Nanobody variants against the regulatory protein Spx

Target, the regulatory protein Spx from Mycoplasmatota: MTNNQNSQTNNIVLFITASCIGCTRVRRFFREYNIQHKEINFYKTAIEEKYFNDILSLTENGVFDIISTRSKYLQNNKVNIDELTISQLITLVNEHPSILKRPIILQYDKSGIPKRLMVGYNSTDIRVFLREVADVKAYYLDEYWFDNESSPSSRKEDE

Starting nanobody, numbered sequentially along the chain: EVQLVESGGGVVQPGGSLRLSCAASGFTSSLYSEYWYRQAAGIERELIASILNNGNTYYADSVKGRFTISRDNSENTMYLQMNSLRAEDTGLYYCVKTFRLEGSPFDFKSVWGQGTLVTVSS

Co-folded model of the target and the binder:
């Protein structure tokens, strides 16, 4: 078995915790639809700088897209996140993982470039992952066809 | 629409230096980060340097301390300064930029340059 097979089949990384409802829902969704992925429990395993940089590269507002400023630690300690270096941010998250939003879903393209970032669980948005893995169960494919047939012919906007 | 053109590759002796440039043309207002990758023959591509939208940088262990990524936002140009070059630095060097796909809150597109060849040999 070659490394090329593994890199192509494991393009999705979930950053999760054990006691997170949204994380459980993402894991259940991915398991039900046989979506291959790697899981990192960031309470148990430090997040590597490469992953942190890749996540940040897809944020619109930088660190504020992934750090909960409402967390007790940040409110109690008056940390100015804007002034921290990446190394300081990584250290802070790894020492106080409660400040990191969860789940975080990072997907790479076939060339290893980050292409999709989703923070949090949303039952509608999560379905974007079904189209890319080409692993659609017959039940779900039938349901998807039914929805399109009943709804979209008068409002179809795809090209 | 966005096109990337690398330049600055060439043949250099071990211990030498090269400066690669990546000029971008075309524009999107989407979020973006920029990267340098390299690929030697028969080997998978290696991410060697990143510069994030916020200006922070990341380097692979193999080049840290020898290579420096930078950019000039006013010129839409990214650079890679490569010092203390070694034979194992030989390869095709690509610049890459990511930007958000229009209409998608979660998806980004990568644009690759054609690559510039760096050969380190005596």
């Amino acid at each position: 078995m070659t490394n090329n097979q593994n890199s192509q089949t494991n393009n999705i990384v979930l950053f999760i915790t054990a006691s997170c409802i949204g994380c459980t829902r993402v894991r259940r969704f991915f398991r039900e639809y046989n979506i291959q992925h790697k899981e990192i429990n960031f309470y148990k395993t430090a997040i590597e700088e490469k992953y942190f940089n890749d996540i940040l590269s897809l944020t619109e507002n930088g660190v504020f897209d992934i750090i909960s400023t409402r967390s007790k630690y940040l409110q109690n300690n008056k940390v100015n996140i804007d002034e921290l270096t990446i190394s300081q941010l990584i250290t802070l998250v790894n020492e106080h993982p409660s400040i990191l939003k969860r789940p975080i879903i990072l997907q790479y393209d076939k060339s290893g470039i980050p292409k999709r970032l989703m923070v949090g669980y949303n039952s509608t948005d999560i379905r974007v992952f079904l189209r890319e893995v080409a692993d659609v169960k017959a039940y779900y494919l039938d349901e998807y066809w039914f929805d399109n047939e009943s709804s979209p012919s008068s409002r179809k906007e795809d090209e | 629409e966005v096109q990337l053109v690398e330049s600055g590759g060439g043949v250099v002796q071990p211990g030498g230096s090269l400066r690669l440039s990546c000029a971008a043309s075309g524009f999107t207002s989407s979020l973006y980060s920029e990267y340098w990758y390299r690929q030697a023959a028969g080997i998978e591509r290696e991410l060697i340097a990143s510069i994030l939208n916020n200006g922070n940088t990341y380097y692979a262990d193999s080049v840290k301390g020898r290579f420096t990524i930078s950019r000039d936002n006013s010129e839409n140009t990214m650079y890679l300064q490569m010092n203390s070059l070694r034979a194992e630095d030989t390869g095709l060097y690509y610049c890459v930029k990511t930007f958000r796909l229009e209409g998608s809150p979660f998806d980004f597109k990568s644009v690759w340059g054609q690559g510039t060849l760096v050969t380190v040999s005596s």

All structures and effects on binding described here come from a computer model, and none has been measured.

1. What does D107->Y do in the binder's CDR3, where the aspartate forms a salt bridge with target R116? The substitution is predicted to weaken binding, so the starting design remains the parent sequence. The model cannot place the mutant reliably, which leaves no contacts to explain the result.

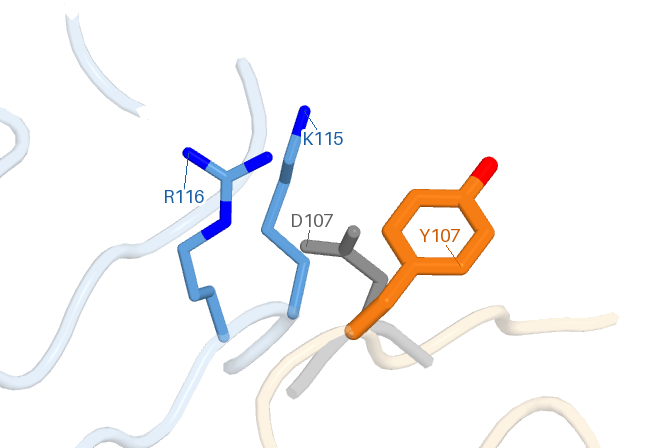
D107->Y laid onto the parent's pose, with the old side chain in gray, the new one in orange, and target K115 and R116 in blue. The close-ups each come from a single predicted structure, whose polar contacts are dashed; the description keeps to bonds found in a majority of the models.

2. CDR2 residue L52 rests against target L56 and S57, so how does L52->D fare? Computed binding goes up sharply, and this mutant becomes the parent sequence. The aspartate only grazes those two residues. The binder shifts, bringing its Y32 against target L58 and its Y35 against target I113, while its L31 leaves target E60. The gain probably owes more to this new seating than to the aspartate's own contacts.

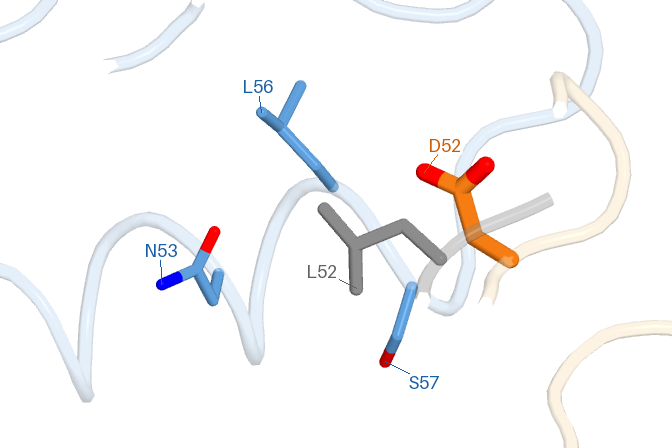
L52->D with target N53, L56 and S57.

3. What follows from F108->Y in CDR3, where the phenylalanine packs against target L58 and K115 and makes a backbone hydrogen bond with the latter? The mutant underperforms badly in silico. Tyrosine lies against target L58 and E60 and loses K115. As the pose moves, binder Y32, Y35 and Y58 lose their contacts with target L58, S57 and E49, respectively. The site may have little room for an added hydroxyl.

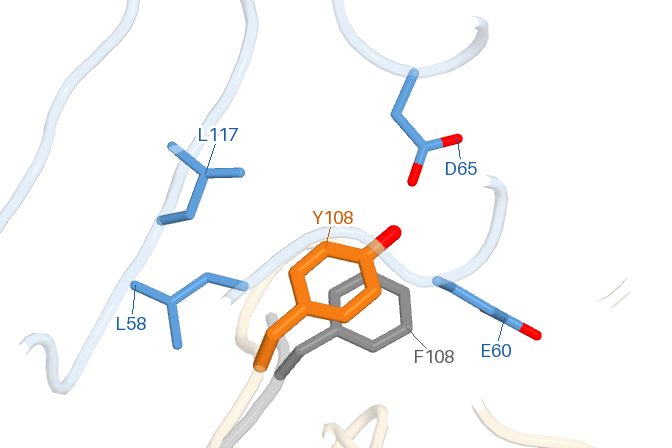
F108->Y, with the parent laid onto the new pose, near target L58, E60, D65 and L117.

4. In CDR1, S33 hydrogen-bonds to the backbone of target S57; what is the effect of S33->Q? It is computed to be strongly unfavorable. Glutamine still touches S57 but lacks the hydrogen bond, and the binder shifts, taking its Y35 off target I113. A short side chain seems necessary this close to the target's backbone.

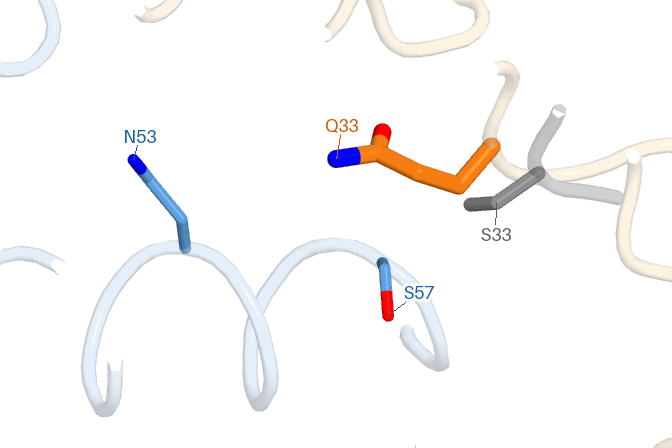
S33->Q beside target N53 and S57.

5. How does F106->Y compare, given that this CDR3 phenylalanine lies against target M118 and D125 and pairs backbones with target L117? Predicted binding is about the same, and the parent sequence keeps F106. Tyrosine preserves those contacts and adds a hydrogen bond to D125, which may only repay the cost of taking both groups away from water.

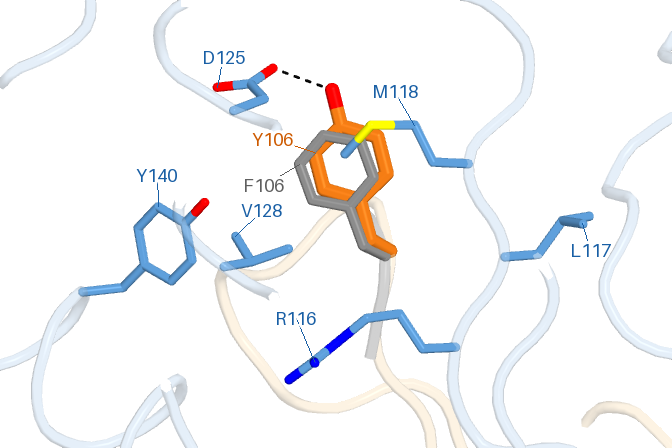
F106->Y, with the parent laid onto the new pose, near target L117, M118 and D125.

6. What about Y58->V in CDR2, where the tyrosine contacts target E49 and N53? This mutant outperforms the parent sequence in silico and takes its place. Valine touches only target N53, and binder Y35 loses its hydrogen bond to target S57. A compact side chain may sit more easily against this helix, though the contacts alone do not explain the gain.

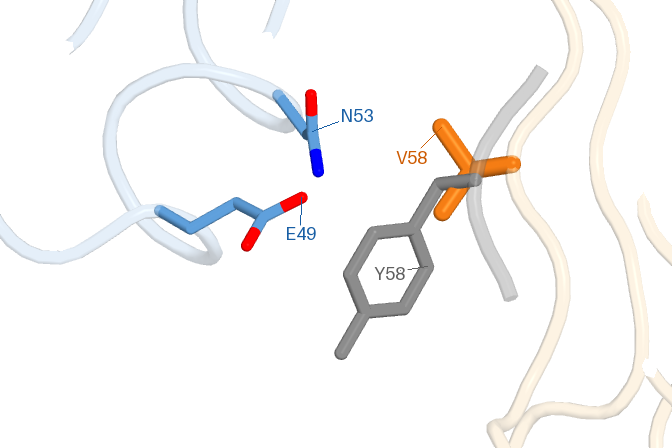
Y58->V with target E49 and N53.

7. Binder N56, also in CDR2, leans on target I86; what happens with N56->D? By the model, the mutant is far less likely to bind. The aspartate makes no lasting contact with the target, and the pose changes. Since the two side chains are similar in size, the likely problem is a charge placed against a hydrophobic isoleucine.

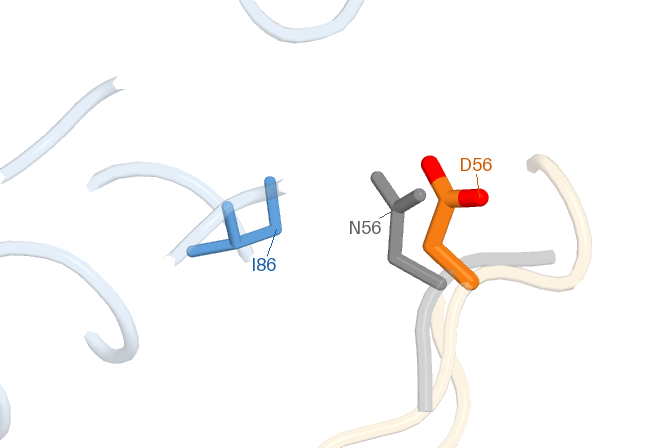
N56->D and target I86.

8. With V58 now in the binder, what does F106->Y do at the position that meets target L117, M118 and D125? Computed binding is again essentially unchanged, and the substitution is not kept. Tyrosine retains the backbone pairing and packing and adds the same hydrogen bond to D125, suggesting that the ring matters more than the hydroxyl.

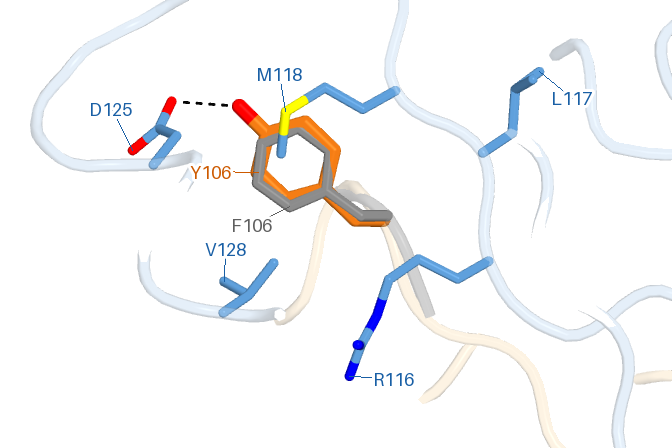
F106->Y among target R116, L117, M118, D125 and V128.

9. And what of F108->Y on this parent sequence, where the phenylalanine still sits against target L58 and K115? It is predicted to weaken binding greatly. This time tyrosine keeps both contacts and the backbone bond to K115, and adds a hydrogen bond to the backbone of L58. Those contacts do not account for the loss, but the pose moves again, hinting that the hydroxyl fits only by displacing the binder.

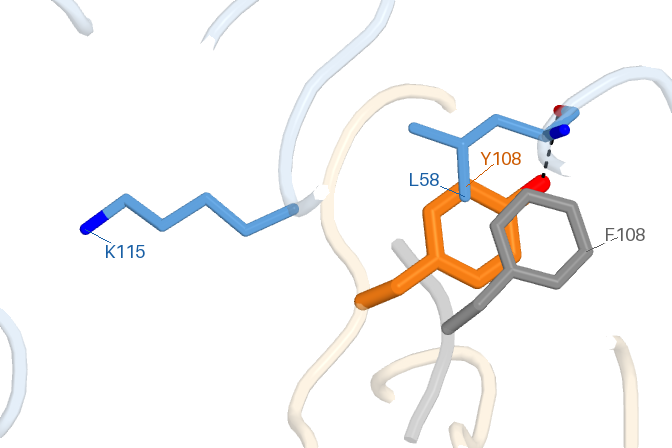
F108->Y with target L58 and K115.

10. The binder's own N53, in CDR2, just brushes target T59 and E60, so what comes of N53->K? The substitution is computed to be favorable and joins the parent sequence. Lysine settles against target E60, and binder Y32 gains a contact with target T59. Greater reach and a positive charge near the glutamate plausibly help, although no salt bridge appears.

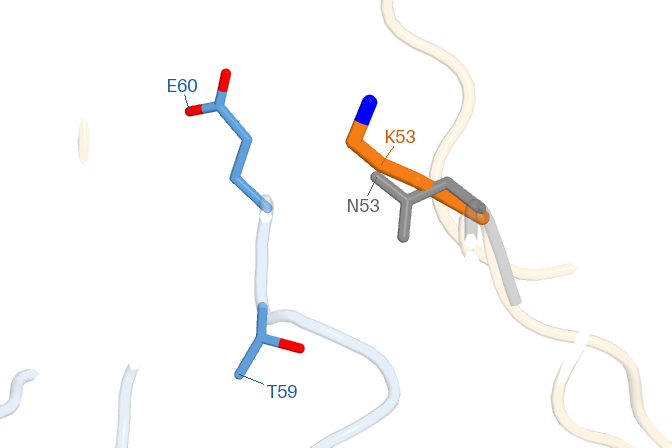
N53->K beside target T59 and E60.

11. How does the updated parent sequence respond to D107->Y, with its aspartate still salt-bridged to target R116? Computed binding goes down steeply. The tyrosine lies against target K115, R116 and V133, and the salt bridge is gone. A bulky aromatic ring may suit this charged stretch of strand poorly, despite the added packing.

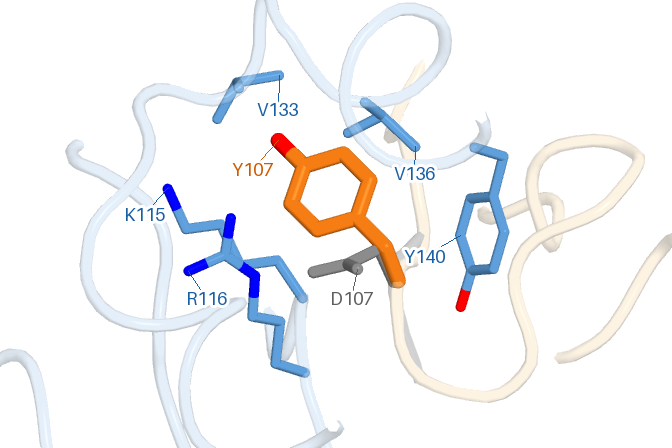
D107->Y near target K115, R116 and V133.

12. What does F106->D bring, replacing the binder's ring against target M118 and D125? The mutant underperforms in silico. Aspartate keeps the backbone bond to target L117 and still touches M118, but its negative charge sits close to that of D125. The pose shifts, and binder R100 gains a salt bridge with target E60. Repulsion and the missing ring probably outweigh that new pairing.

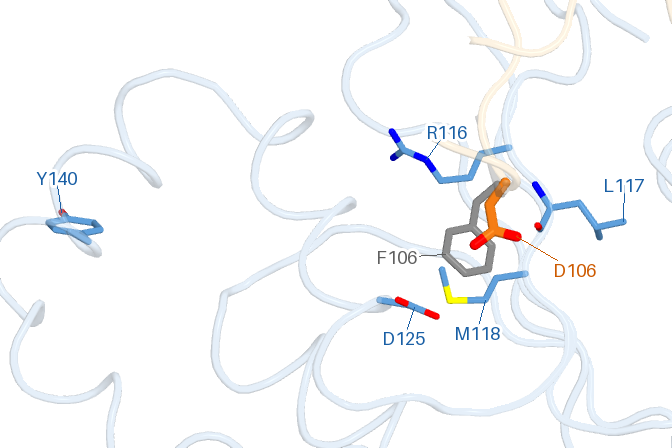
F106->D with target L117, M118 and D125.

13. What is the result of F108->D, at the binder's contact with target L58 and K115? It is computed to be highly unfavorable. No dependable bound arrangement emerges, so the reason is uncertain, but a small charged group is unlikely to replace a ring's packing against leucine and the hydrocarbon part of lysine.

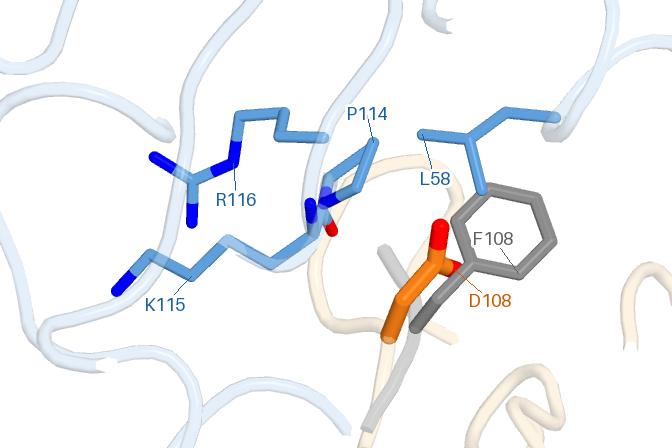
F108->D laid onto the parent's pose, with target L58, P114, K115 and R116.

14. CDR3 residue S110 hydrogen-bonds to target D109 and touches target I113; how does S110->P turn out? This mutant is much less likely to bind, by the model, and its position on the target is unresolved. Proline has neither a hydroxyl nor a backbone NH to donate a hydrogen bond, and its rigid ring may also distort CDR3.

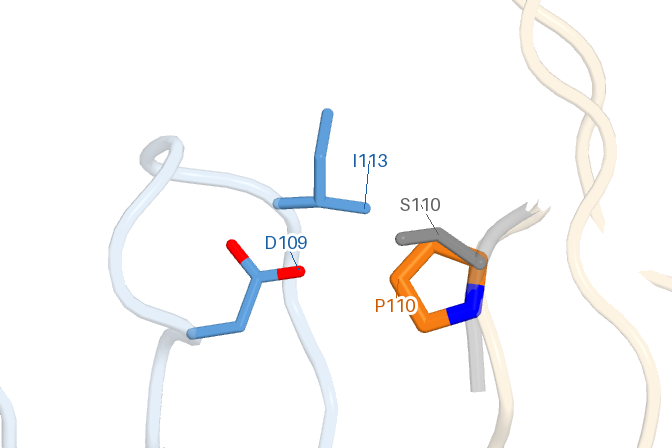
S110->P laid onto the parent's pose, with target D109 and I113.

15. What happens when D107->S replaces the binder's salt-bridge partner for target R116? Predicted binding holds roughly level, and the parent sequence stays as it is. Serine rests against R116 and hydrogen-bonds to it. The charge therefore seems dispensable, which points to bulk or shape as the trouble with tyrosine here.

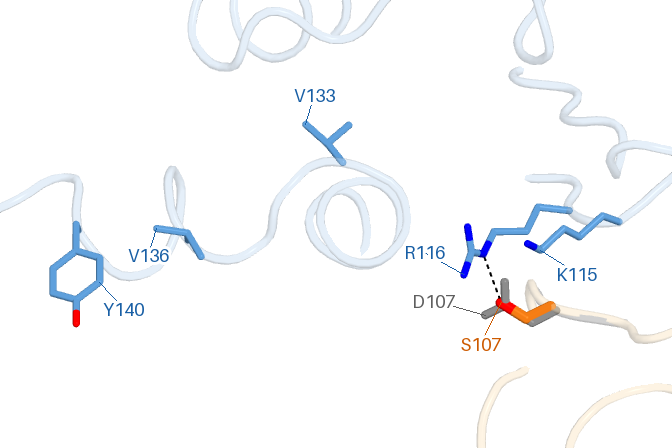
D107->S near target K115, R116 and V133.

16. How does D107->E perform, lengthening the binder's acidic side chain opposite target R116? It is computed to be about neutral, so D107 stays. Glutamate forms salt bridges with target R116 and R131 and packs against R116 and V128, while binder R100 pairs with target E60. The costs of shedding water and fixing a more flexible side chain may cancel these additions.

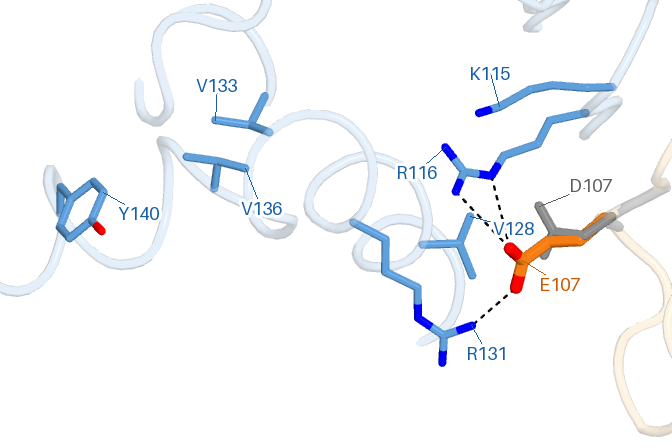
D107->E with target R116, V128 and R131.

The best design overall carries L52->D/N53->K/Y58->V. It far outperforms the starting nanobody in silico, and its interface is predicted with confidence.

Final sequence: EVQLVESGGGVVQPGGSLRLSCAASGFTSSLYSEYWYRQAAGIERELIASIDKNGNTVYADSVKGRFTISRDNSENTMYLQMNSLRAEDTGLYYCVKTFRLEGSPFDFKSVWGQGTLVTVSS

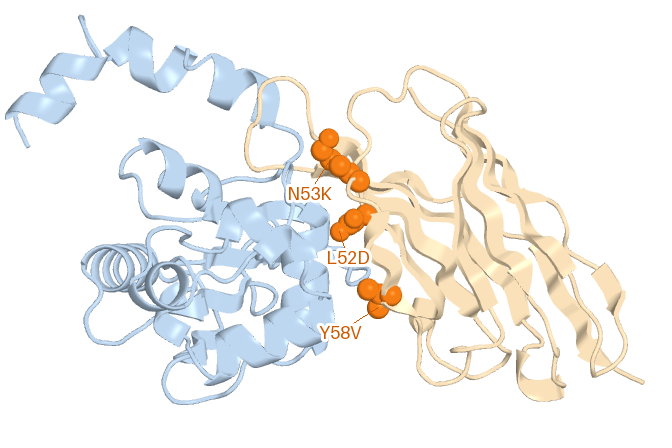
The whole final complex, with the target in pale blue, the binder in pale orange, and side chains that differ from the start as orange spheres.

The predictions favor a binder whose CDR3 runs along the target strand from K115 to M118, held by backbone hydrogen bonds from binder positions 106 and 108. Position 108 calls for phenylalanine over either tyrosine or aspartate. Position 106 accepts phenylalanine or tyrosine, but a negative charge beside target D125 is disfavored. Between them, position 107 suits a polar partner for target R116, whether aspartate, glutamate or serine, and does poorly with bulky tyrosine. Binder S110 bonds to target D109 and joins binder Y35, Y37 and W112 around target I113; proline is best avoided at 110.

Around target S57 to E60, the model prefers a small serine at binder position 33, aspartate over leucine at 52, and lysine at 53, with binder Y32 lying across the target's L58, T59 and E60. Elsewhere in CDR2, it favors neutral asparagine over aspartate at 56, facing target I86, and compact valine at 58, facing target N53. Extra hydrogen bonds or salt bridges do not by themselves raise predicted binding, which appears to depend more on side chains that let the whole binder sit well.